Biochemist: The target is a HicB family protein from Adineta steineri: MSFLNNRDISKISLKDNKYHIPFIYNTDEDGYYYGCYRDRFFDIRGCVQGETPEELLKQCYESFTLCMEGQKQVPFNVNDLENVVIFDIIECKTEEEEDLASDMEKAGKGFEEIIEALNR

The starting nanobody, numbered sequentially along its chain, is: QVQLVESGGGLVQAGGSLRLSCAASGYTRSIFSMGWYRQAPGKERELVAGIYRSFGFTYYADSVKGRFTISRDNAKNTVYLQMNSLKPEDTAVYYCAAEPRGGNSPDYWGQGTQVTVSS

A model of the two together, with the target as the first chain:
């Protein structure tokens, strides 16, 4: 197993002073929202579900907050994550789009590449 | 509406391996995640491992990380738990469980399968 346990927080990449995490989500046939994010720098991931997009995003922040509380060194105020972390939203409309987005994320593709492949 | 049937339990010596299977049937489209829990005599039921249906992300209890691997069949209705380097403290009844979409905890449970690890 390869661990990223010795991350150098001085090498964290920010965009407009915010830390960006891709979040891929879909809606089931009954209208429930579900999705997953993976952050490769901190080796953190979560899957969440909710009844509205707002609840889904709130669950993302709660999930990431819990994971960050287990880290020895964090460059963020974990009580203020909504001001320093942005989830880049990748909306999928079918299971086929979800599989494509997931496979691209697993291969290390970024938000812009995935959005372009989904023709967004 | 979802039925879960476990198989693969048994008696094994410490250091050995077992592979558990859980077949889901019924309205399986409603499943958000599937996983394995275990309960030893006199203990509370505890999470062992789980896998999300749509994204295939996995999660494990700390006590089994590196030894157990959860996986699923690409046909999406069966999950497996490969248990390696078994220890006597892994002895328990292992339950397959499924969390429905819109839920916060597993609502569907299998009947359980006994795993016994002898020293």

Structural biologist: All structures and effects of edits here are computed, not measured.

Biochemist: What does F32L/F55L/F57L do? In the binder's CDR1, F32 rests on target Y34 and C47 to Q49. In CDR2, F55 contacts target I24, G35, C36, E98 and S102, and F57 contacts C36, R38, R45 and C47.

Structural biologist: This variant is expected to be a weaker binder, with no reliable pose. Shrinking three rings together may remove too much packing, so the starting design stays.

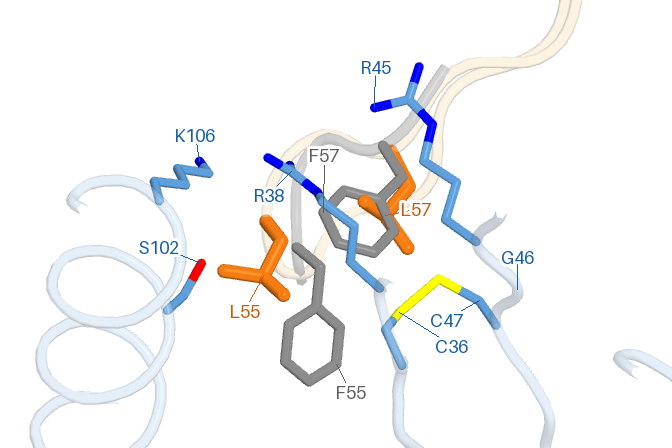
F55L/F57L overlaid on the earlier pose near target C36, R38 and R45, with old side chains gray, new ones orange and target residues blue. In every panel, a dashed line is a polar contact in that particular model; a bond that most other predictions lack is treated as absent in the text.

Biochemist: And Y27F/F32R/F57W/G103Q? Besides those packing rings, it changes binder Y27 and G103, which hydrogen-bond to target E29 and Q49, respectively.

Structural biologist: It is predicted to destabilize the complex and is dropped. No placement is convincing, but putting a charge into the packing site of binder F32 could be costly.

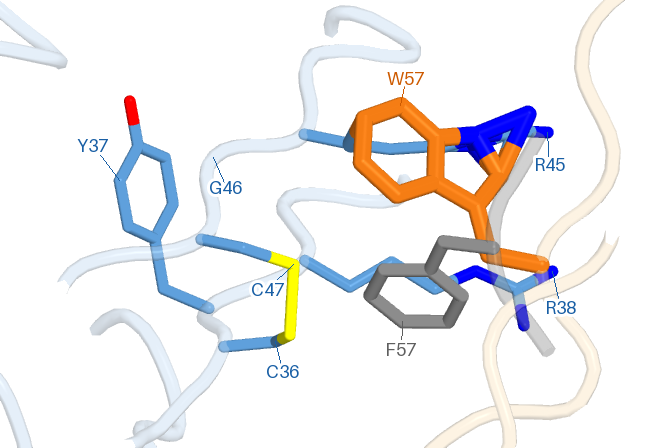
F57W beside target C36, R38, R45 and C47.

Biochemist: What about S54P/G56Y/F57L/Y59F in CDR2? Binder S54 touches target Y34 and hydrogen-bonds to E98, F57 lies against C36, R38, R45 and C47, and the other two lack steady contacts.

Structural biologist: This is expected to be a much stronger binder and becomes the best design so far. The pose shifts, loosening some CDR1 contacts. Binder P54 packs against target I24, G35, C36 and E98, and Y56 hydrogen-bonds to D99 and D103. Binder L57 keeps all but C47, and F59 reaches target R45. Proline may stiffen the loop in a shape that fits, though no edit is isolated.

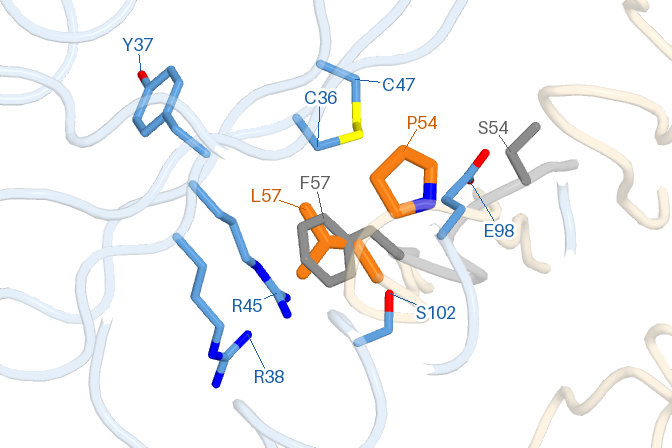
S54P/F57L near target C36, R38, R45 and E98.

Biochemist: How does R101A/G102S/G103K fare in CDR3? Binder R101 now pairs with target D28 and touches Y32, while both glycines graze Q49.

Structural biologist: The edits are predicted to stabilize the complex and are carried forward. Binder A101 contacts target D28 and Y34, with a backbone hydrogen bond to Q49. Binder S102 hydrogen-bonds to target D28 and D30, and binder K103 meets target Y32 and forms a salt bridge with E51. These contacts plausibly outweigh arginine's lost salt bridge.

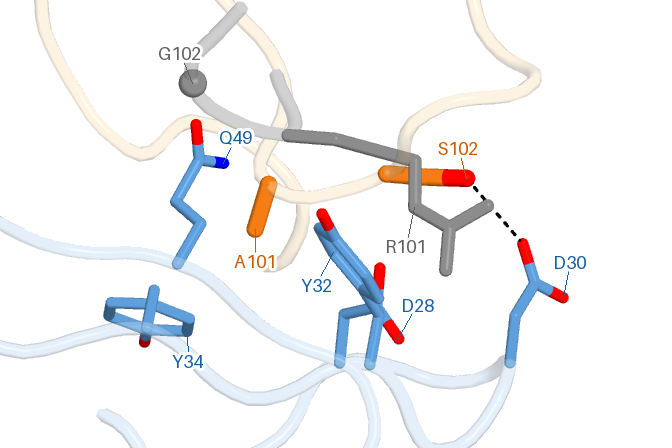
R101A/G102S near target D28, D30, Y34 and Q49.

Biochemist: Then P54A/L57F/K103G? Binder P54 sits among target I24, Y34 to C36 and E98, L57 against C36, R38 and R45, and K103 against Y32 and E51.

Structural biologist: A much weaker binder is expected, so we keep the previous design. Binder F57 touches more residues, but A54 loses target Y34 and G35, and G103 has no steady partner. Lost packing and more flexible loops may be responsible.

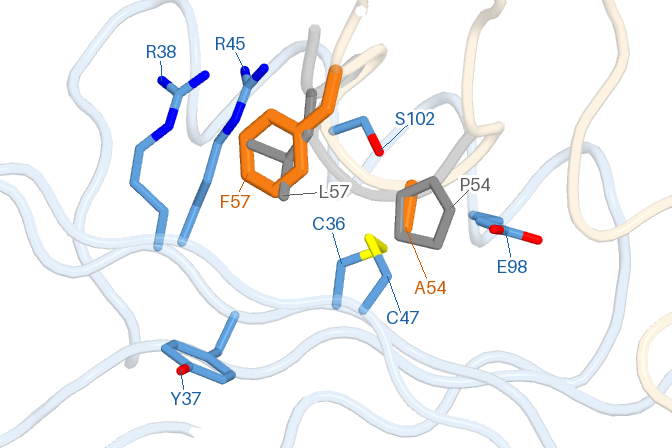
P54A/L57F near target C36, R38, R45 and E98.

Biochemist: What happens with S30T/S33N/F55L? Binder S30 brushes target E95, S33 has no steady contact, and F55 spans target P22 to I24, C36 to R38, S102 and E105.

Structural biologist: The variant is expected to be a stronger binder, making it the best design so far. Binder T30 packs against target D28 and Y34 and hydrogen-bonds to E29, while N33 has no steady contact. Binder L55 retains target I24, C36, Y37, S102 and E105. Threonine may anchor CDR1, and leucine seems sufficient here, so F55L alone may not explain the first variant's result.

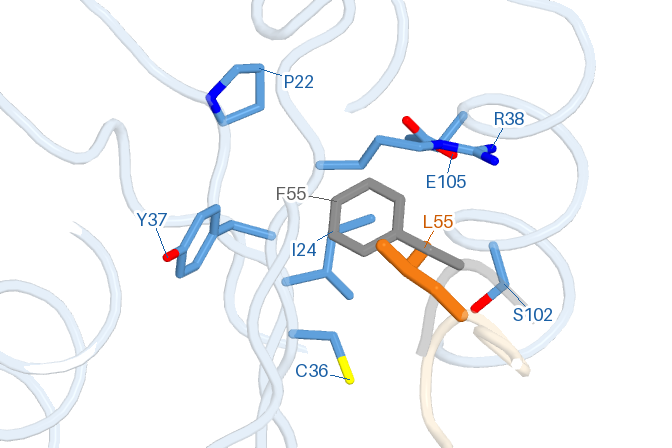
F55L near target I24, C36, Y37, S102 and E105.

Biochemist: And P54L/L55R/F59Y? Binder P54 and L55 sit together on target I24 and C36, and F59 leans on R45 and C47.

Structural biologist: These edits are predicted to destabilize the complex greatly and are discarded. No dependable pose emerges, though arginine may be hard to bury in that partly nonpolar site.

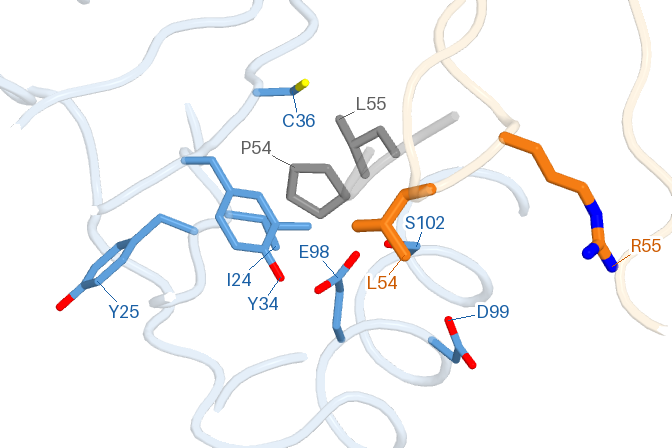
P54L/L55R overlaid on the earlier pose near target I24, C36 and E98.

Biochemist: What of L57P/F59W/K103T? Binder L57 and F59 share target R45 and C47, and K103 rests on target Y32.

Structural biologist: It is expected to be a far weaker binder, with uncertain placement, and is left behind. Proline might distort the backbone beside binder T58, which hydrogen-bonds to target R45.

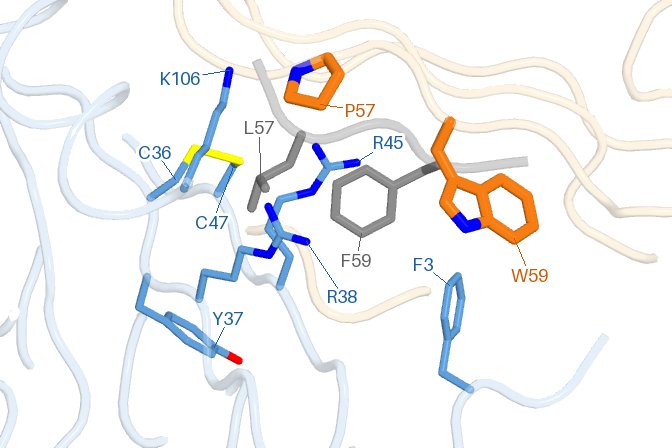
L57P/F59W near target C36, R38, R45 and C47.

Biochemist: How about F32Y/Y52R/Y56R? Binder F32 covers target Y34 and C47 to Q49, Y52 touches C47, and Y56 skims D99.

Structural biologist: The prediction is a greatly destabilized complex without a clear pose, so nothing carries over. The surface around target C47 may prefer nonpolar partners to an added hydroxyl and charge.

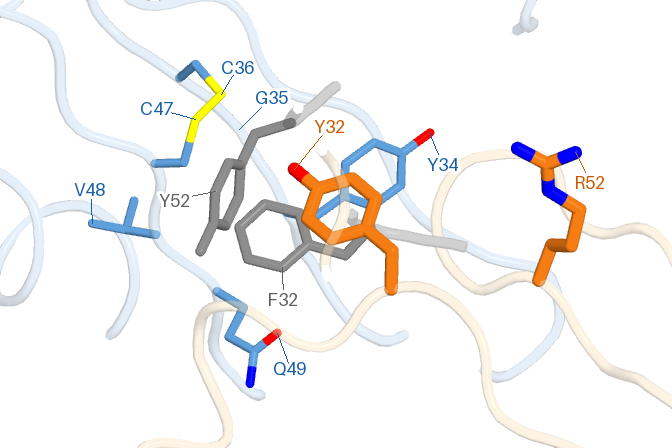
F32Y/Y52R near target Y34, C47 and Q49.

Biochemist: And P54Y/L57E/K103N? The old residues pack around target C36, with binder K103 on target Y32.

Structural biologist: We expect a much weaker binder and set it aside. The pose is unresolved. Glutamate might seem suited to target R38 and R45, but it sacrifices leucine's nonpolar packing, and tyrosine may crowd proline's niche.

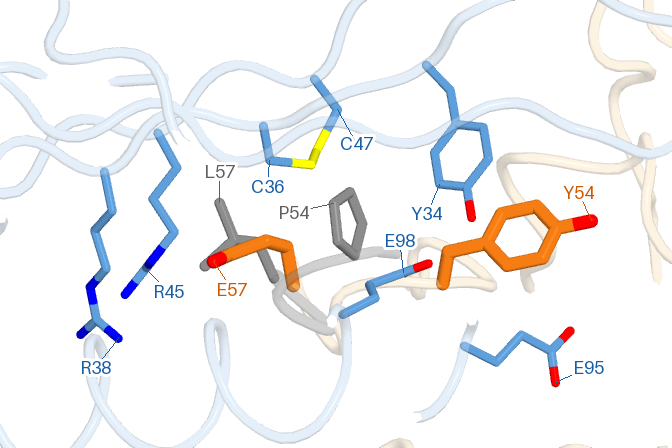
P54Y/L57E near target C36, R38, R45 and E98.

Biochemist: What about F32L/P54L/F59H? Binder F32 and P54 both touch target Y34, and F32 and F59 both touch C47.

Structural biologist: This is predicted to destabilize the complex severely and is not kept. In a shifted pose, binder L32 retains only target Y34, H59 scarcely reaches R45, and other CDR1 contacts fall away. Binder L54 keeps proline's packing partners but loses the backbone bond to target S102. The two phenyl rings may help hold the orientation.

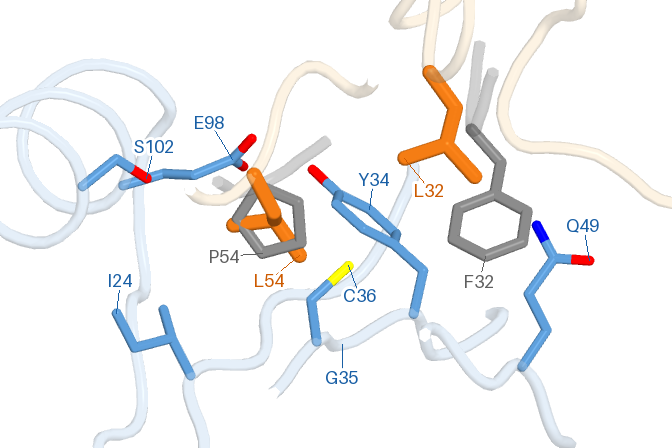
F32L/P54L near target Y34, C36, Q49 and E98.

Biochemist: And P54R/L55Q/Y56A/L57V? This binder stretch surrounds target C36, except for Y56, which grazes D99.

Structural biologist: A far weaker binder is expected, and the best design so far stands. There is no trustworthy pose, but polar or smaller replacements probably undo the loop's close fit.

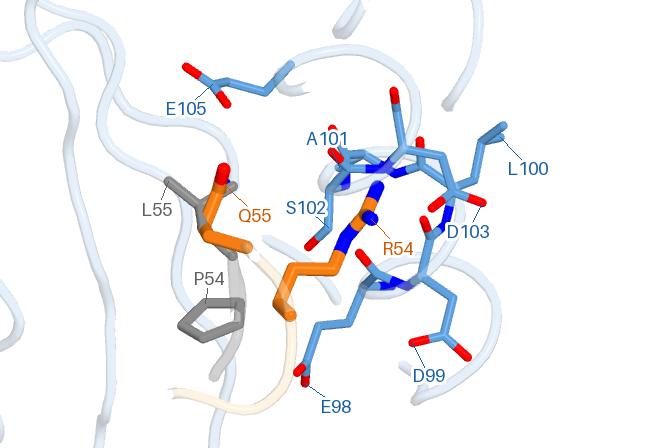
P54R/L55Q overlaid on the earlier pose near target E98, S102 and E105.

Biochemist: What does F32Y/F59Y/P100K/A101T do? Both binder rings contact target C47, P100 brushes Q49, and A101 contacts D28, Y34 and Q49.

Structural biologist: It is predicted to destabilize the complex substantially and is dropped. The pose moves: binder Y32 keeps only target Y34, binder Y59 hardly meets R45, and K100 and T101 just graze D28. The added hydroxyls or threonine's branch may prevent close seating.

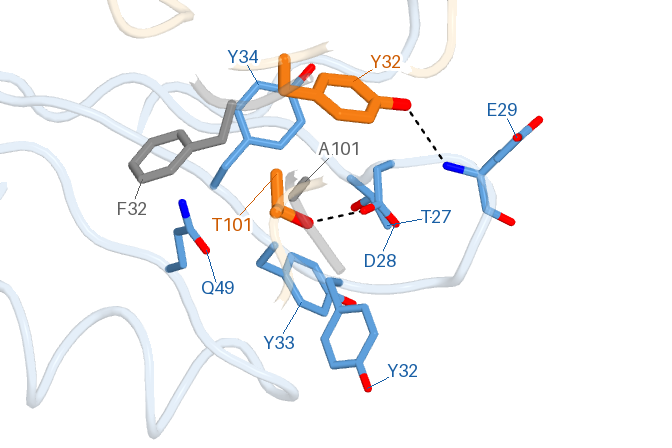
F32Y/A101T near target D28, Y34 and Q49.

Biochemist: How does R53D/Y56R/P100S/N104Q fare? Binder R53 hydrogen-bonds to target Y34 and pairs with E98, and N104 hydrogen-bonds to target Y32. Binder Y56 and P100 make only glancing contacts.

Structural biologist: The variant is expected to be a much weaker binder and is passed over. Its placement is unclear, but aspartate would likely repel target E98 where arginine attracted it.

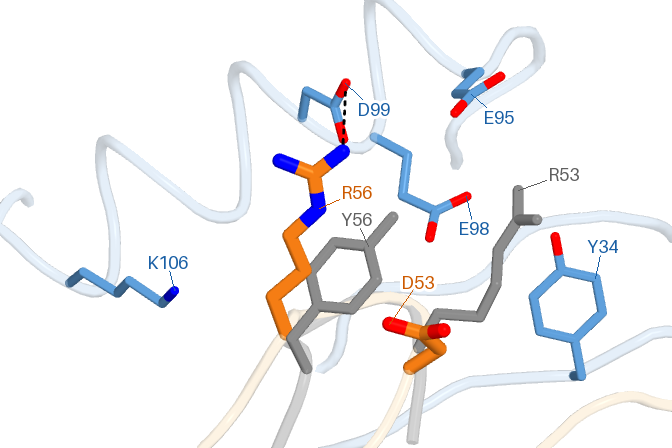
R53D/Y56R near target Y34, E95, E98 and D99.

Biochemist: And P54S/L55W/P100Y/A101Y? Binder P54 and L55 contact target I24 and C36, while P100 and A101 lie by Q49.

Structural biologist: Strong destabilization of the complex is predicted, with no credible pose, so these edits go too. Three large rings may overfill the space, and serine gives up proline's rigidity.

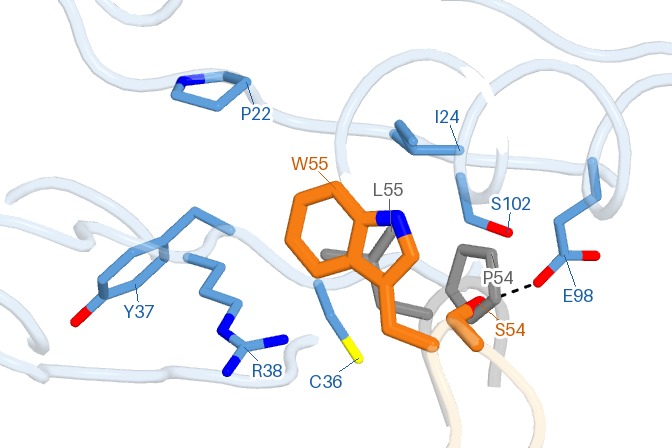
P54S/L55W near target I24, C36, Y37 and E98.

Biochemist: What about F32M/R53L/L57D/F59L? Binder F32, L57 and F59 all meet target C47, and R53 pairs with E98.

Structural biologist: This is expected to be a far weaker binder and is not adopted. No pose is well defined, but it plausibly loses both a salt bridge and much of the nonpolar cover over target C47.

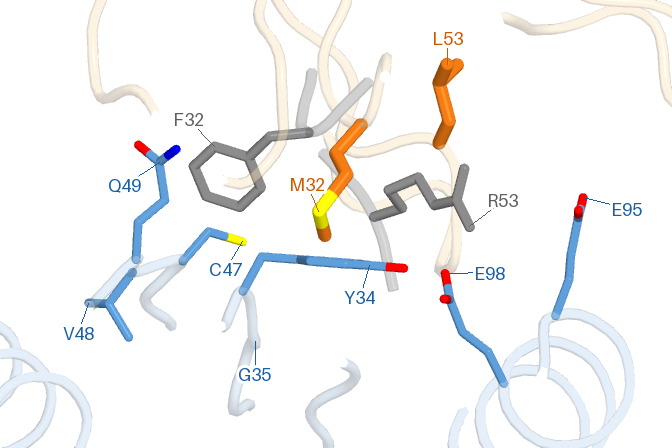
F32M/R53L overlaid on the earlier pose near target Y34, C47 and E98.

Biochemist: Which design is best overall?

Structural biologist: The one carrying S30T/S33N/S54P/F55L/G56Y/F57L/Y59F/R101A/G102S/G103K. It has a confidently modelled interface and is expected to be a much stronger binder than the start: QVQLVESGGGLVQAGGSLRLSCAASGYTRTIFNMGWYRQAPGKERELVAGIYRPLYLTFYADSVKGRFTISRDNAKNTVYLQMNSLKPEDTAVYYCAAEPASKNSPDYWGQGTQVTVSS

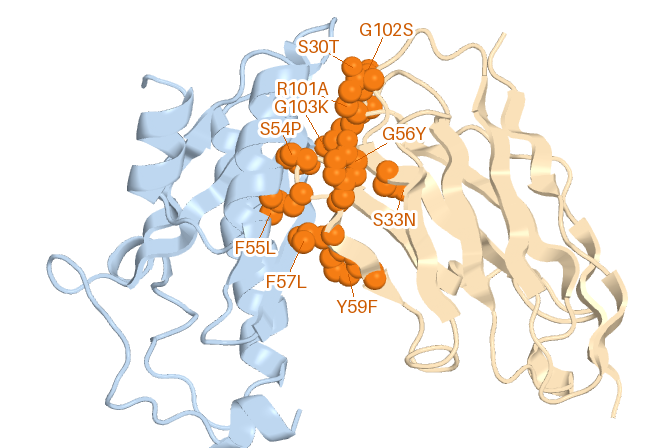
The final complex, with the target pale blue, the binder pale orange and side chains that differ from the start as orange spheres.

Biochemist: So what does this target want from a binder?

Structural biologist: The predictions favor compact, nonpolar packing on the target's strands around I24, Y34 to C36 and C47. The binder supplies it with proline at 54, leucines at 55 and 57, and phenylalanines at 32 and 59.

Around that core, they favor positive or hydrogen-bonding partners for the target's acidic residues: binder R53 for target E98, and binder R29 and T30 for target D28 to D30. In CDR3, a small residue at 101 sits by target Y34 and Q49, while binder S102, K103 and N104 gather at target Y32.

They disfavor charges in the core, replacing binder F32 or P54, an acid at binder position 53, and bulk at 101. Because the edits come in groups, each of these preferences is an inference.